The starting design is a 91-residue helical minibinder set against a DUF4274 domain-containing protein from Shewanella.

Target: MDNIDREELVRNQVWAEFLAQATPDEIHQSLLSSNWDNNQYLLDWILEHPQVDKATILLAFWMGGALEMEAYERQYLSGFYSISEIAMNPTCDQDGYNWTLDDERYLHPDFKLLVSSKMLKPLTGRVISRPDNFEEGIPLPYYDKLIERLNEQEE

Starting binder: DLLEEAEDALEKLKEVKERYRELARYFGFPILSLERLEKLIELAEDLIEEIRSGGDPKEDKRLIRRLLYELRRAKKRADEYEEFIDRFRRR

The binder lies mainly along its third helix, with Y69 against the target's I4, E7, E8, R11 and N38, R77 hydrogen-bonded to target W36 and Q40, and F84 and F88 near target F111 and L114. Its first helix, the following loop and its second helix add further contacts. Every structure and outcome here is predicted, and none comes from measurement.

## Mutant 1

Variant A24→W + F84→Y behaves in the model as a severely compromised binder. A24, in helix 1, has no stable target contact, while F84, in helix 3, nestles against target A66, M69 and F111. The mutant cannot be placed reliably. Either tryptophan's bulk or a hydroxyl in that nonpolar patch could be responsible.

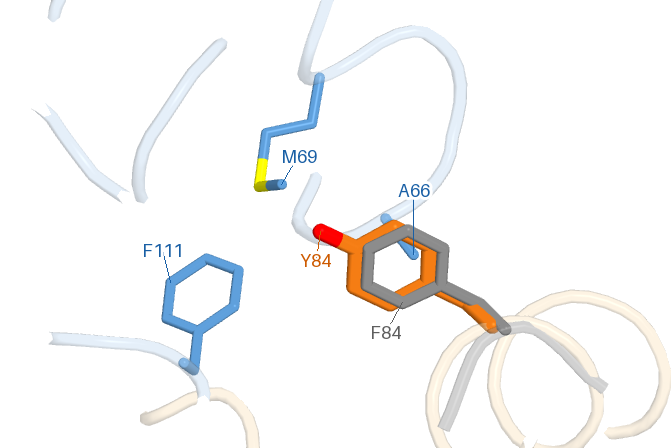
F84→Y overlaid on the earlier pose beside target A66, M69 and F111, with the old side chain gray, the new orange and target residues blue. Throughout, dashed lines are the polar contacts of just the one model drawn; the description keeps to bonds found in a majority of the models.

## Mutant 2

The predicted affinity conferred by A78→N trails far behind that of the running best. A78 makes no lasting target contact, so contacts do not explain why the binding mode becomes uncertain. Asparagine suits helices less than alanine and may unsettle helix 3.

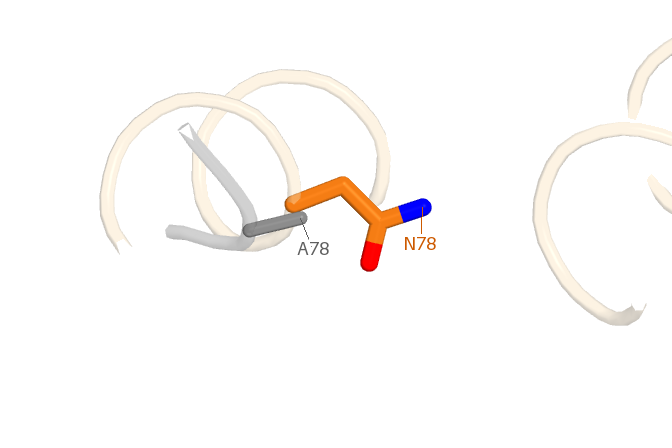
A78→N, with no target residue close enough to draw.

## Mutant 3

Per the model, Y69→N + R77→V probably impairs recognition of the target severely. Asparagine lacks the ring that spreads over the target's N-terminal helix, and valine cannot make arginine's hydrogen bonds to target W36 and Q40. No dependable pose emerges, and either loss could be the cause.

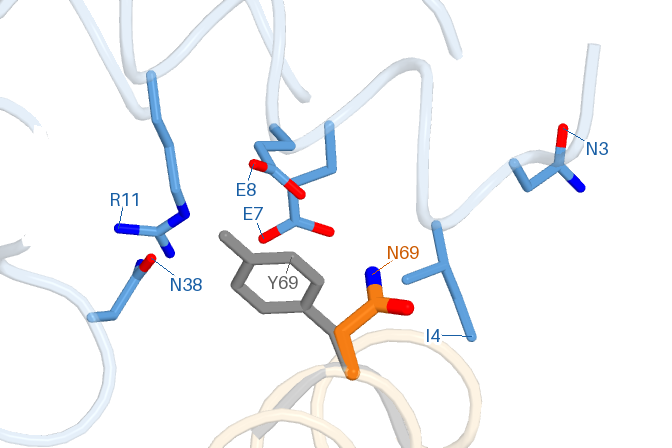
Y69→N overlaid on the earlier pose, with target I4, E7, E8, R11 and N38.

## Mutant 4

Carrying Y20→R, the binder is probably stronger than the running best. In helix 1, a tyrosine that touches and hydrogen-bonds to target D37 becomes an arginine that forms a salt bridge with it, plausibly a better match for a carboxylate. Binder F29, I31 and L68 also gain contacts with target G65, W36 and I4, respectively. Y20→R is carried forward.

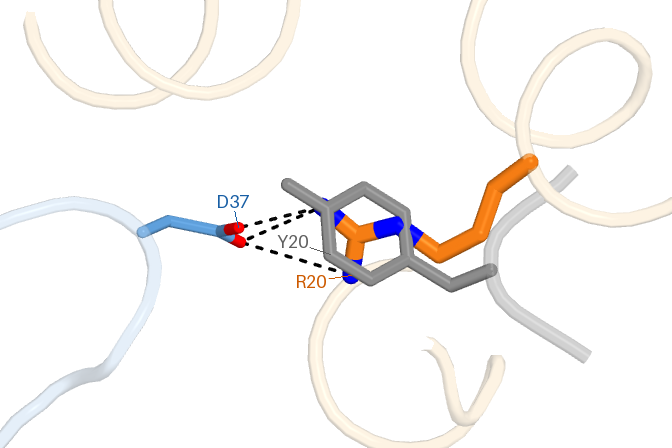
Y20→R beside target D37.

## Mutant 5

The R62→L + R65→Q variant is predicted to bind more strongly than the running best. Early in helix 3, L62 rests against target E154 as the arginine did. Q65 gives up salt bridges to target E7 and E154, instead touching N3 and hydrogen-bonding to E7. Those salt bridges seem dispensable, perhaps because exposed ion pairs contribute little. Both mutations are kept, with their separate effects unknown.

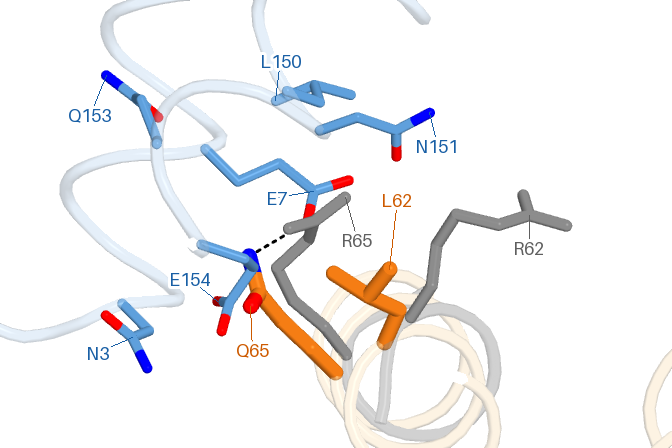
R62→L + R65→Q near target N3, E7 and E154.

## Mutant 6

Variant F27→L + Y69→N behaves as a badly compromised binder in the prediction. In the loop, F27 lies against target H108 and F111, whereas leucine only grazes Y106. N69 keeps just target I4 from the tyrosine's broad footprint, and binder R66 and R72 lose contacts with target L150 and D5. Losing either ring could be costly.

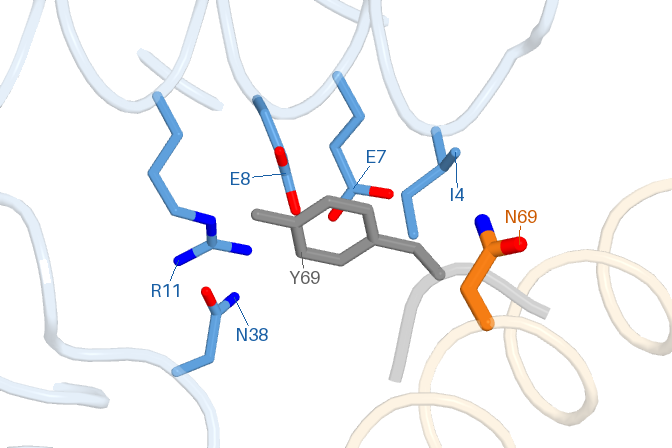
Y69→N with target I4, E7, E8, R11 and N38.

## Mutant 7

The computed affinity conferred by G28→R falls far below that of the running best. The backbone of this loop glycine hydrogen-bonds to the backbone of target Y106; with arginine, no trustworthy pose is found. A side chain may crowd that close approach, or the loop may need a shape that glycine adopts most easily.

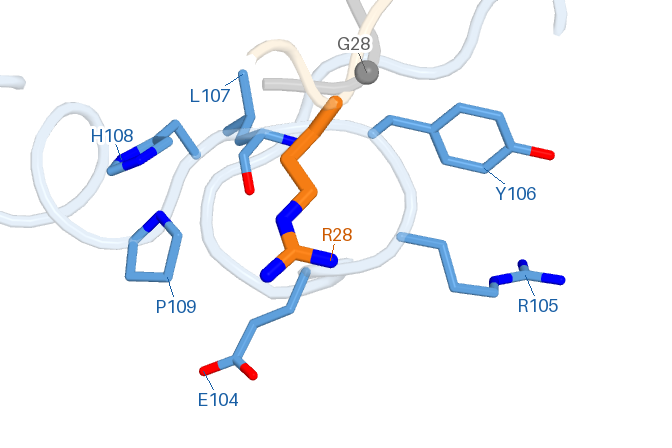
G28→R beside the target stretch from E104 to P109.

## Mutant 8

Per the model, G28→R + K61→R probably does great harm to recognition. K61, in helix 3, merely brushes target E154, and arginine preserves its charge. The pose is again unresolved, which the glycine replacement alone could account for.

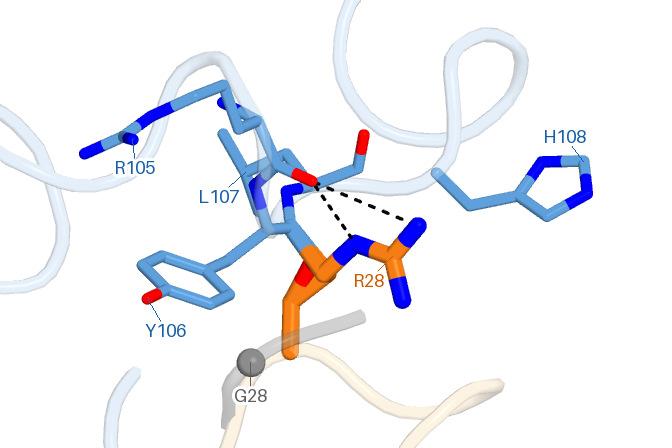
G28→R with target R105, Y106, L107 and H108.

## Mutant 9

Carrying G28→R + R36→F, the binder is probably far weaker than the running best. R36, in helix 2, leans on target N35, but the mutant has no reliable placement to compare. Since G28→R does this by itself, little can be learned about phenylalanine.

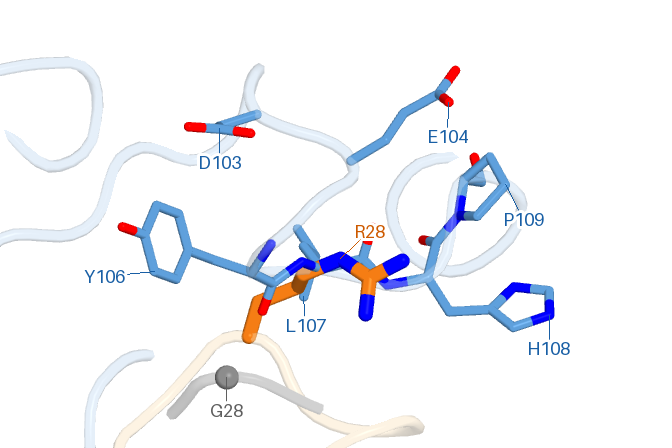
G28→R overlaid on the earlier pose, near target Y106, L107 and H108.

## Mutant 10

The E70→R + R72→D variant is a stronger predicted binder than the running best. In helix 3, E70 hydrogen-bonds to target N35 but sits near the like charge of E136. R70 forms a salt bridge with E136 and a hydrogen bond to Y143, although it approaches the target's positive R11. D72 retains contact with target I4 and gives up a salt bridge to D5. Binder R36 also gains a hydrogen bond to the target S33 backbone. Turning repulsion into attraction at E136 is a plausible explanation, but neither mutation is tested alone. Both are carried forward.

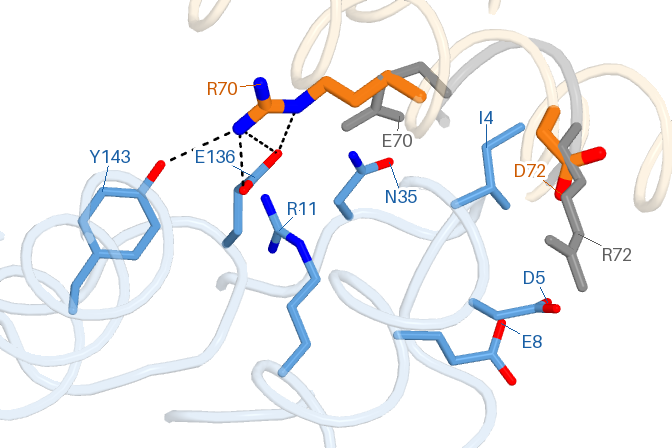
E70→R + R72→D with target I4, D5, R11, N35, E136 and Y143.

## Mutant 11

In the model, variant Q65→H + D72→F behaves as a much poorer binder. H65 adds a hydrogen bond to target N3, and F72 still touches I4. However, the binder shifts, R66 loses its salt bridge to target E7, and Y69 stops resting against N38. The new rings may fit poorly beside the target's N-terminal helix.

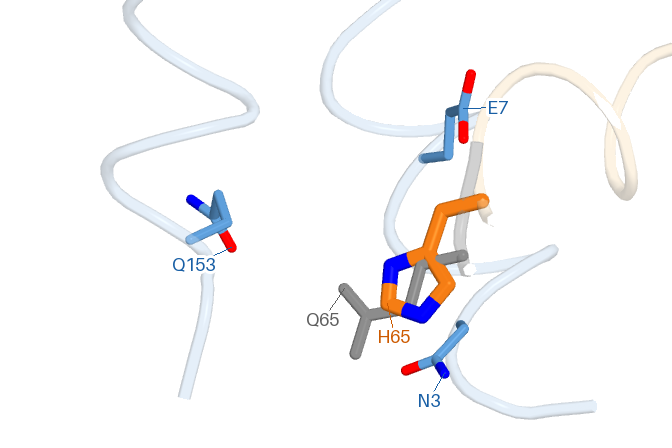
Q65→H with target N3, E7 and Q153.

## Mutant 12

The affinity expected from Y69→N + R91→K trails the running best by a wide margin. N69 touches only target E7, and the terminal K91 loses a faint contact with target L114. Binder R36 and R70 gain salt bridges while R66 loses its own. With position 91 so peripheral, the missing tyrosine is the likelier cause.

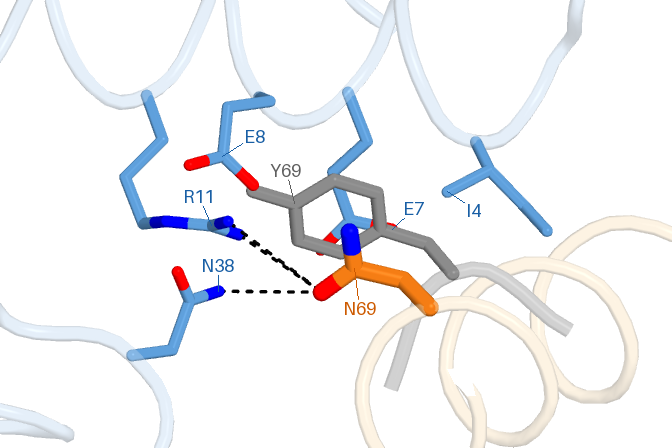
Y69→N amid target I4, E7, E8, R11 and N38.

## Mutant 13

Per the model, E5→R probably weakens recognition greatly. E5, in helix 1, has no persistent target contact, and arginine only skims target D2 and I4. The binder nevertheless moves, breaking the salt bridges from R20 to target D37 and from R66 to target E7, while R70 takes up D37. The local contacts do not explain this rearrangement.

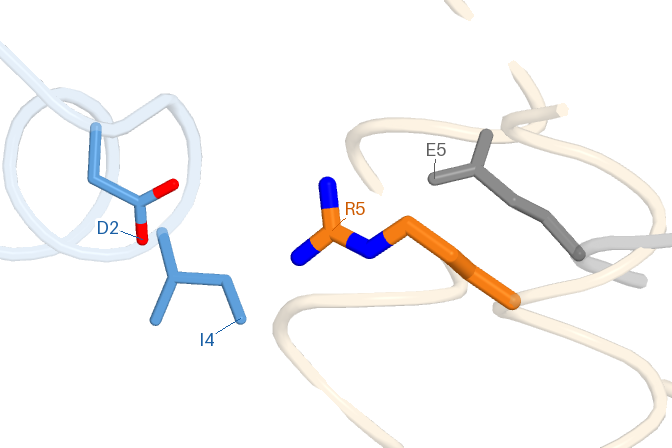
E5→R near target D2 and I4, with the old binder overlaid on the new pose.

## Mutant 14

Carrying R66→M, the binder is probably about as strong as the running best. In helix 3, R66 forms a salt bridge with target E7 and touches L150; methionine instead meets I147. Binder R70 picks up E7, and R73 trades target E8 for D37. Nonpolar contact and rearranged neighbours may offset the lost charge. The mutation is not kept.

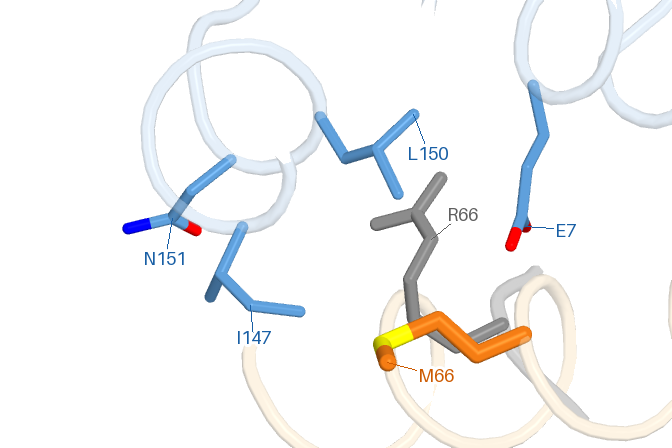
R66→M with target E7, I147, L150 and N151.

## Mutant 15

The P30→I + L62→F variant is predicted to bind much like the running best. In the loop, P30 sits against target M63, Y97 and W99, while isoleucine holds no stable contact. Conversely, L62 just reaches target N151, whereas phenylalanine lies along I147, L150, N151 and E154. A loss and a gain may cancel, or both may be small. Neither mutation is kept.

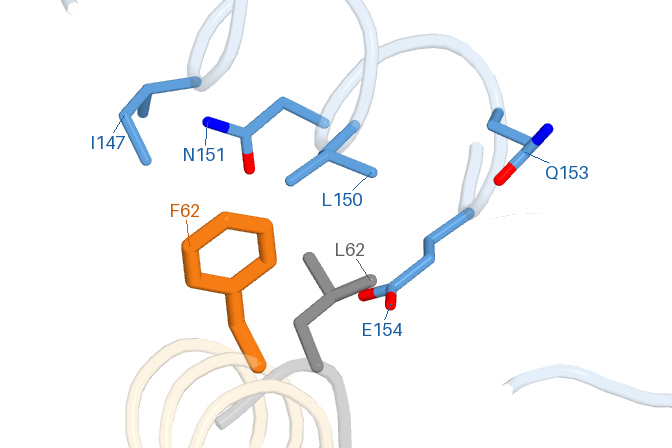
L62→F beside target I147, L150, N151 and E154.

## Mutant 16

Variant G28→L + L68→Y is modelled as a heavily compromised binder. G28 lightly touches target R105 and Y106, while leucine presses against L107. In helix 3, Y68 makes fuller contact with target I4 than leucine does. But the pose moves, and binder R20, R36 and R66 lose their interactions with target D37, S33 and E7. This fits a need for glycine at 28, though Y68 may contribute.

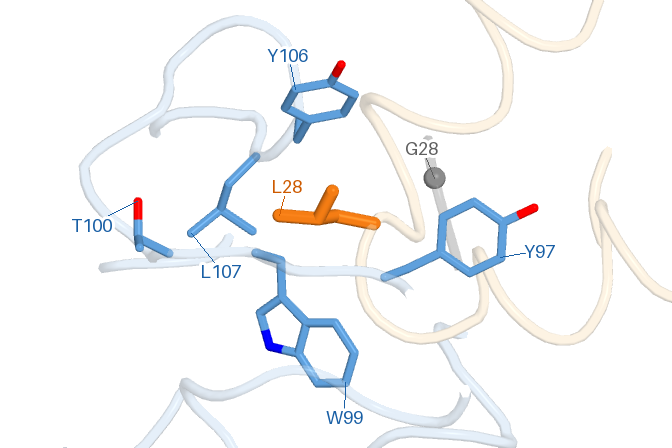
G28→L near target Y97, W99, Y106 and L107.

## What this target wants

The best design overall is mutant 10, carrying Y20→R + R62→L + R65→Q + E70→R + R72→D, and it is predicted to bind far better than the start.

Final binder: DLLEEAEDALEKLKEVKERRRELARYFGFPILSLERLEKLIELAEDLIEEIRSGGDPKEDKLLIQRLLYRLDRAKKRADEYEEFIDRFRRR

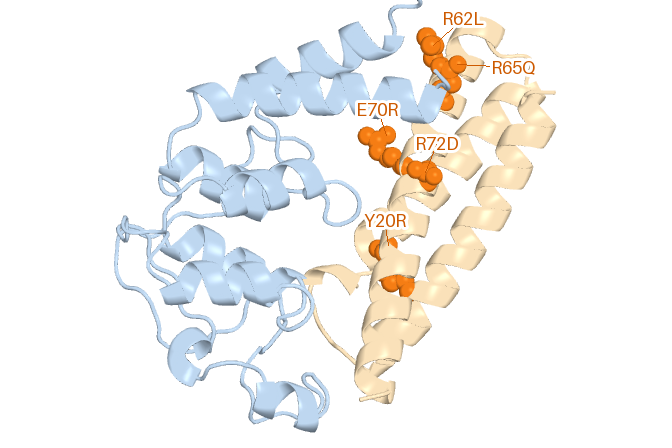
The final complex, with the target pale blue, the binder pale orange and side chains that differ from the start as orange spheres.

The predictions favor an interface carried by binder helix 3. Its Y69 offers a broad ring and a hydrogen bond to the target's N-terminal helix and N38; every mutant with asparagine there fares badly, though always alongside another change. R73 pairs with target E8, R77 hydrogen-bonds to W36, N39 and Q40, and the aromatic Y81, F84 and F88 cover the region around G64, L67 and F111, although their individual contributions are not isolated. The loop appears to need glycine at 28, followed by nonpolar residues at 29 to 31.

Positive charge is favored where it meets a suitable partner: arginine at 20 for target D37 and, probably, at 70 for E136. It seems unnecessary at 62, 65 and 72, and methionine serves about as well as arginine at 66. The predictions argue against adding a side chain at 28, shrinking Y69, or combining rings at 65 and 72. They also disfavor E5→R and A78→N, so even positions without stable target contacts need care.